Designing an antibody against a Sphingobium DUF1488 protein

The target is a DUF1488 domain-containing protein from Sphingobium, possibly just one domain of it. Its binding site spans several beta strands, neighbouring loops and a spot on a helix.

Target sequence: MVGNLEVRWDTADNMGWDLQIHVNDGQSLLLALIHRTLIEKAAPHVDGDTLAKATAIRDRVEAAIASAYENGRFASVYEAGSAFVMHRGLQITAADF

Starting antibody Fv: VH: QVQLVQSGAEVKKPGSSVKVSCKASGGIISRLVISWVRQAPGQGLEWMGWILSVKGSTNYAQKFQGRVIITADESSNTAYMELNSLKSEDTAVYYCAKDSKYIFLDDGTIRLLALDIWGQGTMVTVSS VL: DIVLTQTPLSLPVSLGDQASISCRSSQSPVDSNGSSFIHWYLQKPGQSPKLLIYKVSDRASGVPDRFSGSGSGTDFTLKISRVEAEDLGVYFCSQRDEGGRVTFGAGTKLELK

Modelled complex:
Amino acid sequence: MVGNLEVRWDTADNMGWDLQIHVNDGQSLLLALIHRTLIEKAAPHVDGDTLAKATAIRDRVEAAIASAYENGRFASVYEAGSAFVMHRGLQITAADF
Amino acid sequence: QVQLVQSGAEVKKPGSSVKVSCKASGGIISRLVISWVRQAPGQGLEWMGWILSVKGSTNYAQKFQGRVIITADESSNTAYMELNSLKSEDTAVYYCAKDSKYIFLDDGTIRLLALDIWGQGTMVTVSS
Amino acid sequence: DIVLTQTPLSLPVSLGDQASISCRSSQSPVDSNGSSFIHWYLQKPGQSPKLLIYKVSDRASGVPDRFSGSGSGTDFTLKISRVEAEDLGVYFCSQRDEGGRVTFGAGTKLELK
Repeated sequence: MVGNLEVRWDTADNMGWDLQIHVNDGQSLLLALIHRTLIEKAAPHVDGDTLAKATAIRDRVEAAIASAYENGRFASVYEAGSAFVMHRGLQITAADF
Repeated sequence: QVQLVQSGAEVKKPGSSVKVSCKASGGIISRLVISWVRQAPGQGLEWMGWILSVKGSTNYAQKFQGRVIITADESSNTAYMELNSLKSEDTAVYYCAKDSKYIFLDDGTIRLLALDIWGQGTMVTVSS
Repeated sequence: DIVLTQTPLSLPVSLGDQASISCRSSQSPVDSNGSSFIHWYLQKPGQSPKLLIYKVSDRASGVPDRFSGSGSGTDFTLKISRVEAEDLGVYFCSQRDEGGRVTFGAGTKLELK
């Protein structure tokens, strides 16, 4: 099955407890949220912080995001930095890895 | 570009209350996470709590739970910190500050980063 | 609750010196309950605190590159490669718990000898 999700790794941001990454599904921009313990469990022998670990296993991370998307694990997310944004989130779970 | 301007200095008697204001410009107060932090003379920084008023969400430091009330008024674009039952050890400069970034989920989960913009501070003196 | 221990509490320097300030967290970021990040603030005399370094090592906007942050586990360091007069003041580290509550270190006063 050909996926149509674009995982925007240039947007990846470590918020301490979660790694967040923007995902384009061709219609909208979603915010994927991955608790750091899921990355730590998936990459137990990779040195570095959560972003370094996730980057080392990026194919697994992208598959987990696609799994969450296909299984409808959406959430409402309010994000503010310089601007206030409300968008759809994807909450990745252990089942998606 | 966001600026935070606080109300002027206050002198209070023990047992009274104080309400310090923090007016935002260049941003909408209800969409900011506003923290209150105090500093007694010659002492360090002590976090008191934060508000995200668009979501009706507050979090208070345990030390101040029951004495502090943090609110915001969207029409005046102003946050407030009220501290009740004042004691001489509440003499301090009170700062408001905004978070640089947050993520808020509809289950109440919040992720916060650092305090990037601070008000100028409000001296509150509690003396008999 | 998180406790942040800063050392030294006072750091006398000459202009041009390298300075190093330590912050130790009572909670490890690698624990299941560990804290996320250390942030650093500078409070110059008579001024509000200003964000200097966030996420351990990222410089805030307008912060010169003579400031660097590092660390892992429970031990974190702020370094100033060449102290200038405008760097004098009190440095605070901070950390948040998962619920977003904030702890500050006691501060390190950077002052002239």

Heavy and light chain residues carry the prefixes H: and L:, and target residues have none. Numbering is sequential along each chain. All structures and binding effects here are computed rather than measured. Each design is compared with the working design, the best so far, which is initially the starting antibody.

What does H:L113K do in CDR-H3, where the leucine has no steady contact with the target? Predicted affinity is about the same, and the swap is set aside. The lysine forms a salt bridge with Asp13 and packs against Met15. H:Lys101 and L:Lys55 already pair with Asp13, so another charge may add little in this setting.

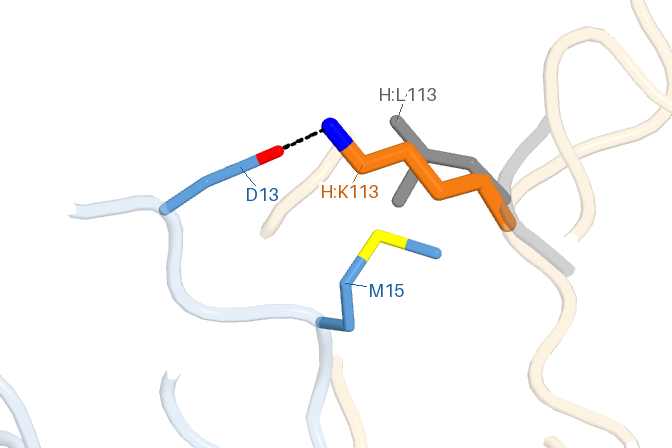
H:L113K beside Asp13 and Met15, with the old side chain gray, the new one orange and target residues blue. These views use one predicted model apiece and draw its polar contacts as dashes; some don't hold up in repeat predictions, and the text doesn't count them.

How do L:G34I and L:E98L fare together, given that the CDR-L1 glycine's backbone hydrogen-bonds to Arg36 and the CDR-L3 glutamate rests on Trp17? The modelled interaction gets stronger, and this becomes the working design. Both contacts persist, while L:Ser36 gains hydrogen bonds to the Gly16 backbone. Replacing a flexible glycine may steady CDR-L1, though neither swap can be credited alone.

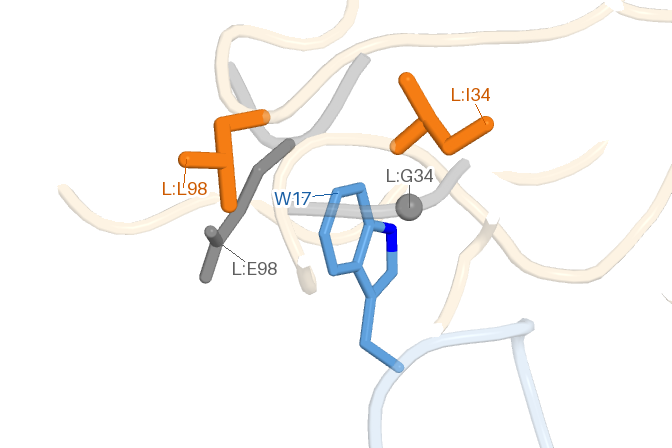
L:G34I and L:E98L with Trp17, the old binder laid onto the new pose.

Does H:F104Y matter at a CDR-H3 residue that pairs backbone to backbone with Tyr78? Predicted affinity holds level, so phenylalanine stays. Tyrosine keeps the pairing and adds packing against Tyr78. A main-chain hydrogen bond needs no particular side chain, which may explain the tolerance.

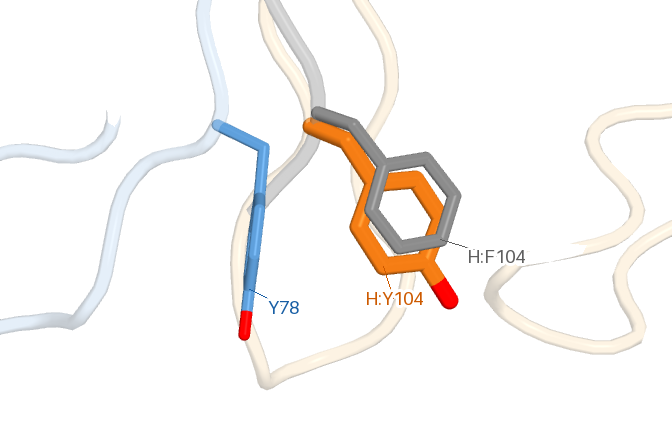
H:F104Y next to Tyr78.

What follows from H:R31N in CDR-H1, where arginine lies against Phe84, with H:D106W in CDR-H3, where aspartate packs on Ser76 and bonds to its backbone? The prediction shows little difference, and neither is kept. Asparagine still touches Phe84. Tryptophan reaches Leu33, Ala75, Val77, Gly89 and Gln91 but gives up Ser76, so the new packing may merely offset the lost pairing.

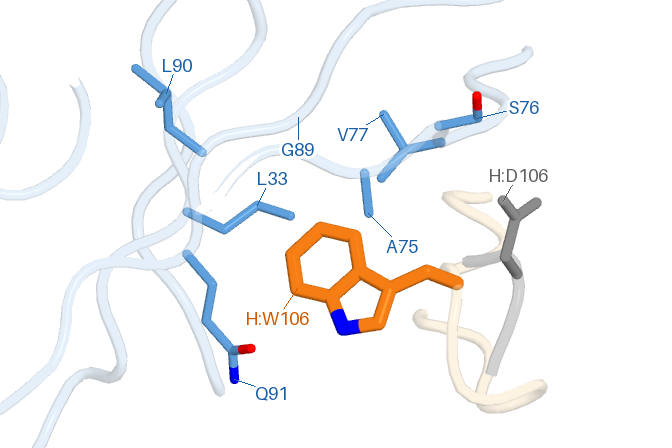
H:D106W among Leu33, Ala75, Ser76, Val77 and Gln91.

Now take H:G56R, at a CDR-H2 glycine with no steady target contact, and L:S35N, at a CDR-L1 serine touching Trp17: what changes? The modelled interaction is essentially unchanged, as is the working design. Arginine finds no lasting partner. Asparagine bonds to the Met15 backbone and packs on Gly16, but L:Ile34 loses its bond to Arg36, suggesting an even trade.

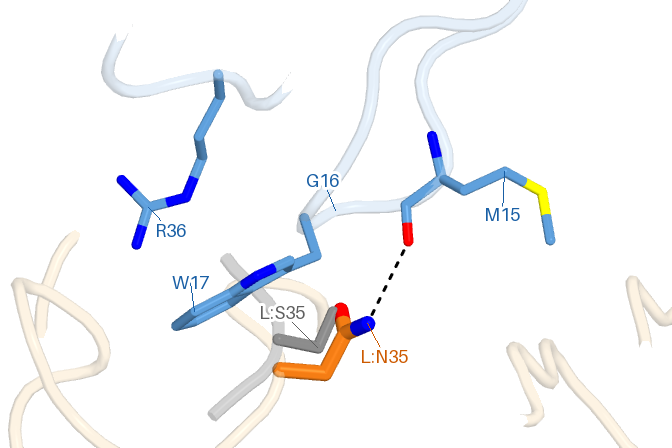
L:S35N near Met15, Gly16, Trp17 and Arg36.

H:Tyr102 packs on Ala80 and pairs with its backbone, while H:Phe104 pairs with the backbone of Tyr78. What happens with H:Y102H and H:F104L? The design comes out about even in the prediction and is not adopted. Both pairings survive, and histidine still packs on Ala80, apparently preserving what this stretch needs.

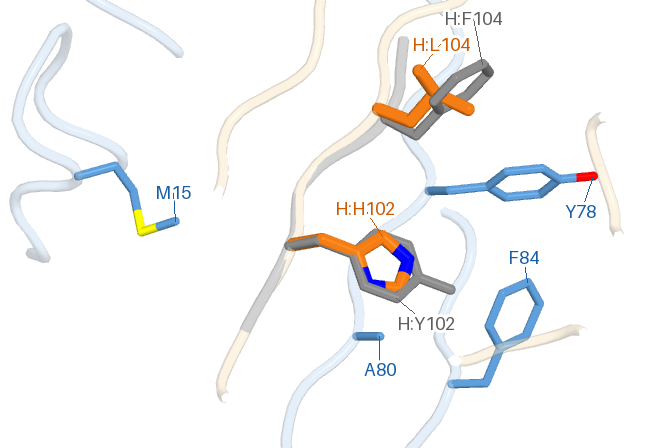
H:Y102H and H:F104L with Met15, Tyr78, Ala80 and Phe84.

Between those positions, H:Ile103 packs against Met15, Gln20 and Leu31. What is the effect of H:I103T? Predicted affinity increases, and threonine joins the working design. It hydrogen-bonds to Gln20 and packs against Gln20 and Glu79. Threonine keeps isoleucine's strand-friendly branching while adding a hydroxyl, which probably suits these polar neighbours better.

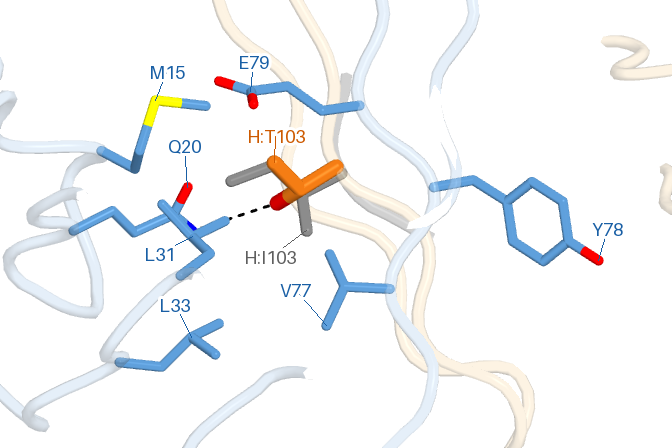
H:I103T among Met15, Gln20, Leu31, Val77 and Glu79.

How does the model respond to H:F104Y, H:D106S and H:L113K, whose current residues contact Tyr78, Ser76 and Met15 respectively? This design comes out behind in the prediction and is dropped. Serine preserves the Ser76 contacts and lysine bridges to Asp13, but position 104 stops packing on Tyr78, H:Thr103 leaves Glu79, and L:Lys55 loses a bond to Asn14. These losses may outweigh the salt bridge, though no single swap can be blamed.

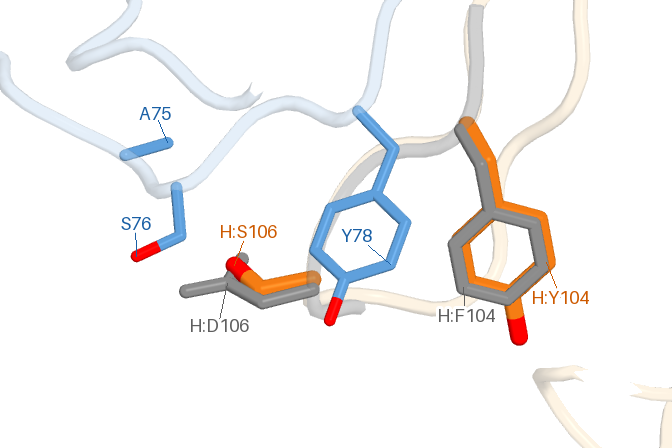
H:D106S and H:F104Y beside Ala75, Ser76 and Tyr78.

Suppose H:D106S and H:L113K, at the residues touching Ser76 and Met15, come instead with L:L98E, at a leucine that only grazes Trp17. What then? The modelled interaction gets stronger, and all three swaps enter the working design. Serine again holds Ser76, lysine pairs with Asp13, and the restored glutamate hardly meets Trp17. Removing an acid and adding a base may suit this acidic site. Yet the previous design shares those swaps, and the contacts do not explain the difference.

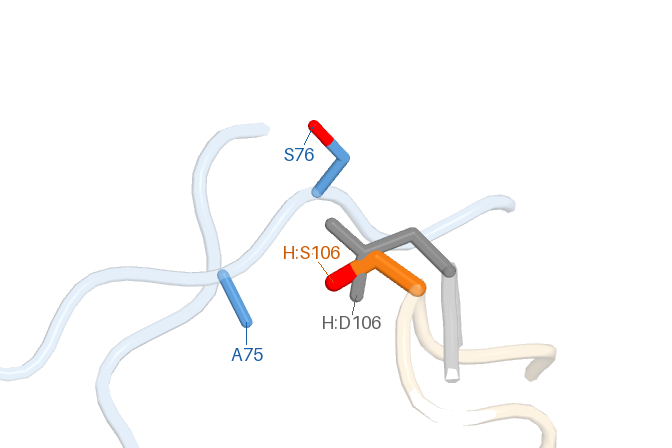
H:D106S beside Ala75 and Ser76.

H:Lys55 in CDR-H2 lies on Tyr78, H:Ser100 in CDR-H3 brushes Ala80 and Gly81, and L:Phe37 in CDR-L1 covers Asn14, Met15 and Gly16. Where do H:K55R, H:S100R and L:F37W lead? Predicted affinity decreases, so they are discarded. The arginines touch much what their predecessors did. Tryptophan loses Asn14, and L:Asn33 loses its hydrogen bonds to Trp17 and His35, perhaps because the larger ring displaces CDR-L1.

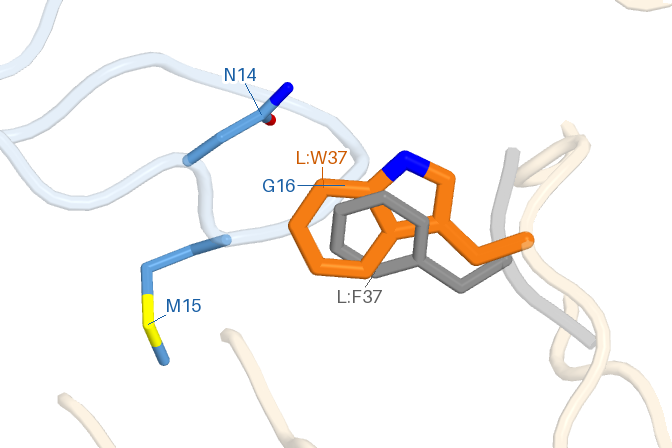
L:F37W against Asn14, Met15 and Gly16.

What about H:S100F, H:L112W and L:R96I, where the serine skims Ala80 and Gly81, the CDR-H3 leucine skims Met15 and Trp17, and the CDR-L3 arginine packs on Trp17? The design falls far behind in the prediction and is not kept. Isoleucine still meets Trp17, but the aromatics hardly touch the target, and H:Leu105 and H:Arg111 lose packing on Gln91 and Met15 respectively. The added bulk may distort CDR-H3 while offering little in return.

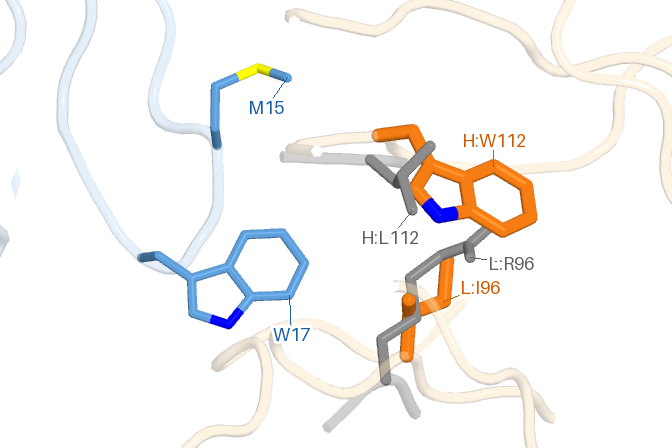
H:L112W and L:R96I near Met15 and Trp17.

H:Lys113 now forms a salt bridge with Asp13 and packs on Met15. What does H:K113Y do alone? The modelled interaction gets much weaker, and lysine stays. Tyrosine keeps Met15 but offers Asp13 only a neutral hydrogen bond. Lost charge may matter, but since leucine and lysine were comparable earlier, the rigid ring may also fit poorly.

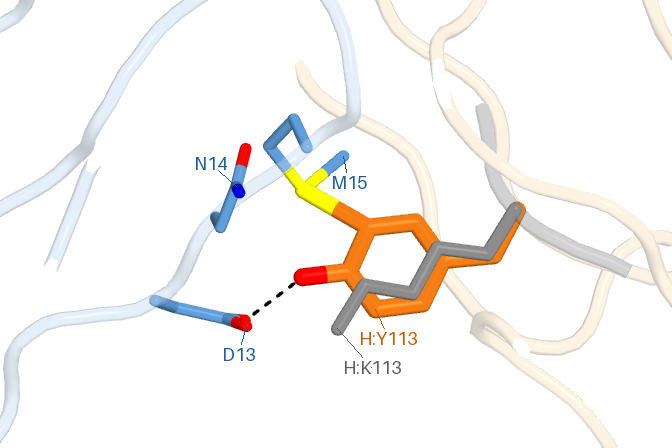
H:K113Y with Asp13, Asn14 and Met15.

How do H:S106Y and L:K55H play out, with the serine lying along Ser76 and the CDR-L2 lysine salt-bridged to Asp13? Predicted affinity decreases sharply, and both are left out. Tyrosine keeps the Ser76 backbone bond without the packing, while histidine touches Asn14 and abandons Asp13. Since a design with tryptophan at 106 held level, the lost salt bridge is the likelier cause, though it is not isolated.

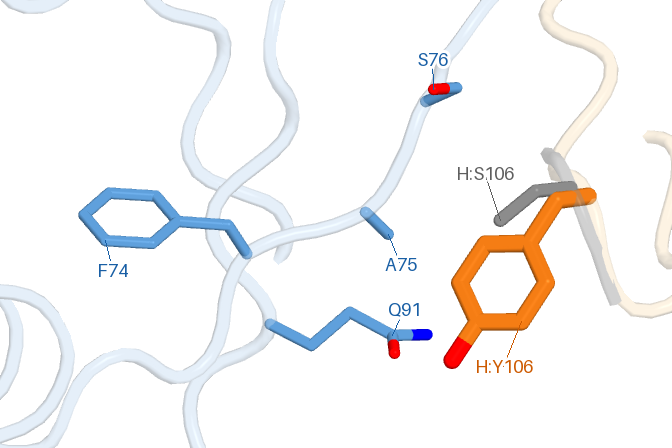
H:S106Y near Phe74, Ala75, Ser76 and Gln91.

What does H:Y102M change, at the tyrosine that both packs on Ala80 and bonds to its backbone? The modelled interaction weakens, so tyrosine remains. Methionine keeps the bond but loses the packing, and H:Lys101 slips off Gly81. Histidine retained that packing earlier, which suggests that a flat ring suits this position.

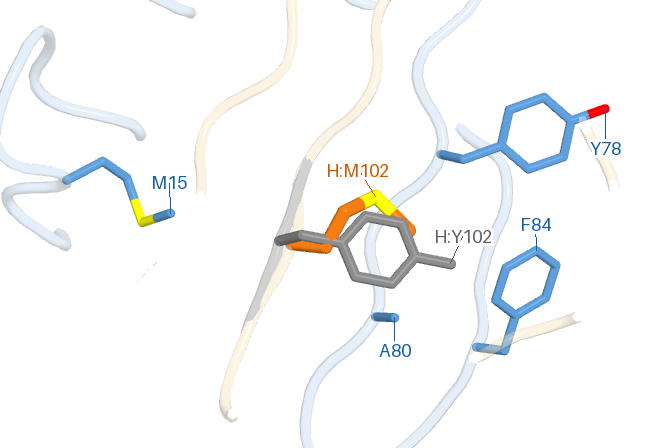
H:Y102M with Met15, Tyr78, Ala80 and Phe84.

Consider H:T103S, H:D107P and L:S36T. The threonine bonds to Gln20 and packs on Gln20, Val77 and Glu79, the aspartate grazes Gln91, and the serine bonds to Gly16, so what results? This design lands far behind in the prediction and is set aside. L:Thr36 keeps Gly16 and adds Arg36, but H:Ser103 retains only its hydrogen bond. Proline makes no steady contact, and neighbouring H:Ser106 detaches from Ser76. Both the missing methyl and a backbone constrained by proline could contribute.

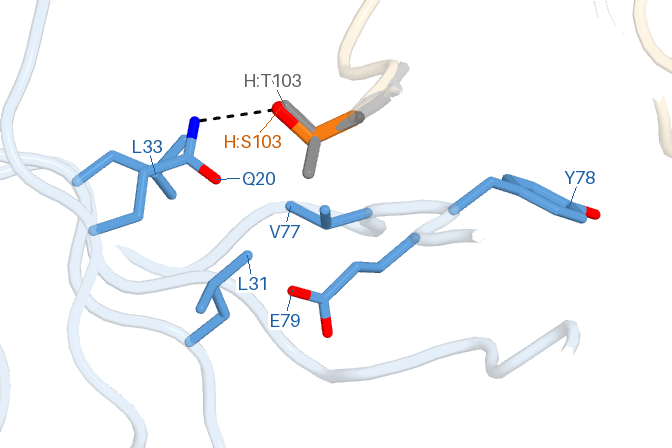
H:T103S among Gln20, Leu31, Val77 and Glu79.

In CDR-H3, H:Leu105 nestles against Leu33, Val77 and Gln91, and H:Arg111 lies on Met15 and Trp17. What comes of H:L105N with H:R111M? A large decrease in predicted affinity rules the pair out. Methionine keeps arginine's packing and adds Asp18, whereas asparagine is left with a hydrogen bond to Gln91. Uncovering the hydrophobic patch is a plausible cause, as is removing a positive charge near Asp18.

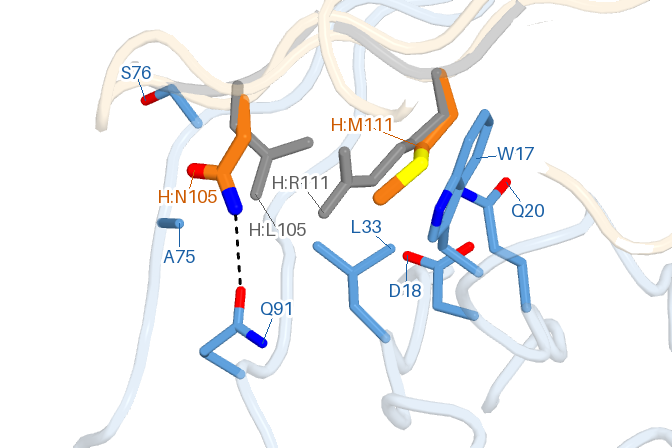
H:R111M and H:L105N with Trp17, Asp18, Leu33 and Gln91.

How does CDR-L1 take L:S35R and L:F37Y, where serine touches Trp17 and phenylalanine spans Asn14 to Gly16? The modelled interaction gets weaker, and neither swap is carried forward. Arginine's backbone bonds to Arg36, but tyrosine loses Met15. L:Pro29 also releases Arg36, and L:Asn33 releases Trp17 and His35, so the loop seems to sit less well.

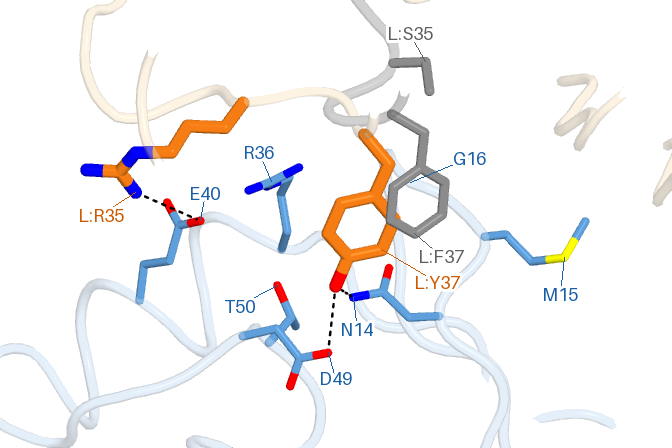
L:S35R and L:F37Y near Asn14, Met15, Gly16 and Arg36.

What happens when H:T103I returns isoleucine to the position that now bonds to Gln20 and packs on Val77 and Glu79? Predicted affinity decreases greatly, and threonine is retained. Isoleucine again packs on Met15, Gln20 and Leu31 but cannot make the side-chain hydrogen bond. This mirrors the forward swap and supports a role for the hydroxyl.

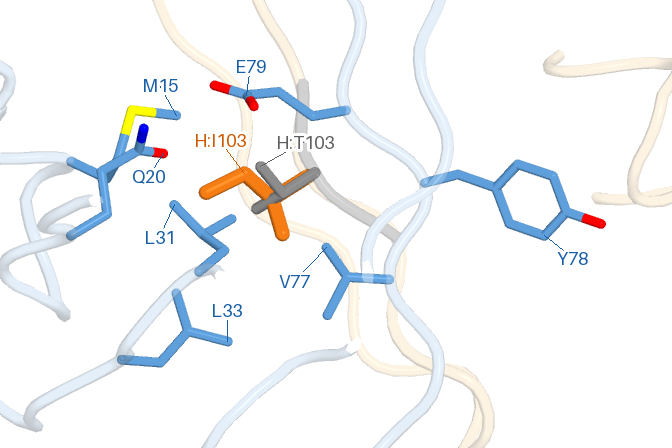
H:T103I among Met15, Gln20, Leu31, Val77 and Glu79.

The best design overall carries H:I103T, H:D106S, H:L113K and L:G34I. It comes out far ahead of the starting antibody in the prediction, with a confidently modelled interface.

Final sequence: VH: QVQLVQSGAEVKKPGSSVKVSCKASGGIISRLVISWVRQAPGQGLEWMGWILSVKGSTNYAQKFQGRVIITADESSNTAYMELNSLKSEDTAVYYCAKDSKYTFLSDGTIRLKALDIWGQGTMVTVSS VL: DIVLTQTPLSLPVSLGDQASISCRSSQSPVDSNISSFIHWYLQKPGQSPKLLIYKVSDRASGVPDRFSGSGSGTDFTLKISRVEAEDLGVYFCSQRDEGGRVTFGAGTKLELK

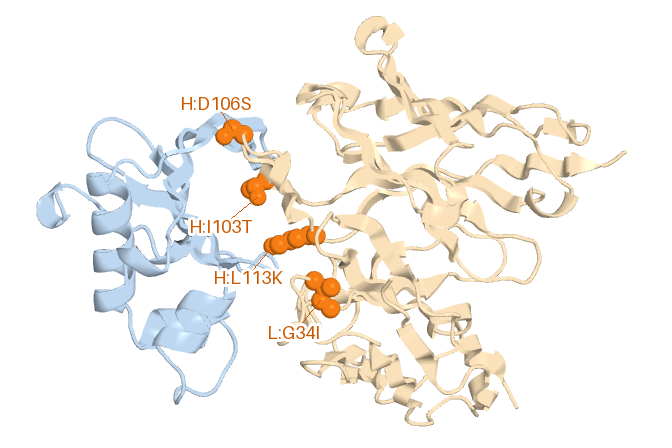
The whole final complex, with the target pale blue, the binder pale orange and side chains that differ from the start as orange spheres.

The predictions favor a CDR-H3 that runs along the target's strand, with H:102, H:104 and H:106 pairing through their backbones with Ala80, Tyr78 and Ser76. They prefer a ring at H:102, while H:104 is more permissive and a small serine serves at H:106. The clearest preference is threonine at H:103, offering Gln20 a hydroxyl while still packing. Beside it, a hydrophobic H:Leu105 covers Leu33 and Val77.

The favored design also surrounds Asp13 with lysines at H:101, H:113 and L:55, and rests H:Arg111 and L:Arg96 on Trp17. Its CDR-L1 combines L:Ile34, hydrogen bonds from L:Asn33 and L:Ser36, and L:Phe37 over Asn14 to Gly16. The predictions argue against isoleucine at H:103, methionine at H:102 and tyrosine at H:113. Less certainly, because these swaps came in groups, they discourage bulk at H:100, H:112 and L:37, a polar H:105, proline at H:107 and loss of the charge at L:55.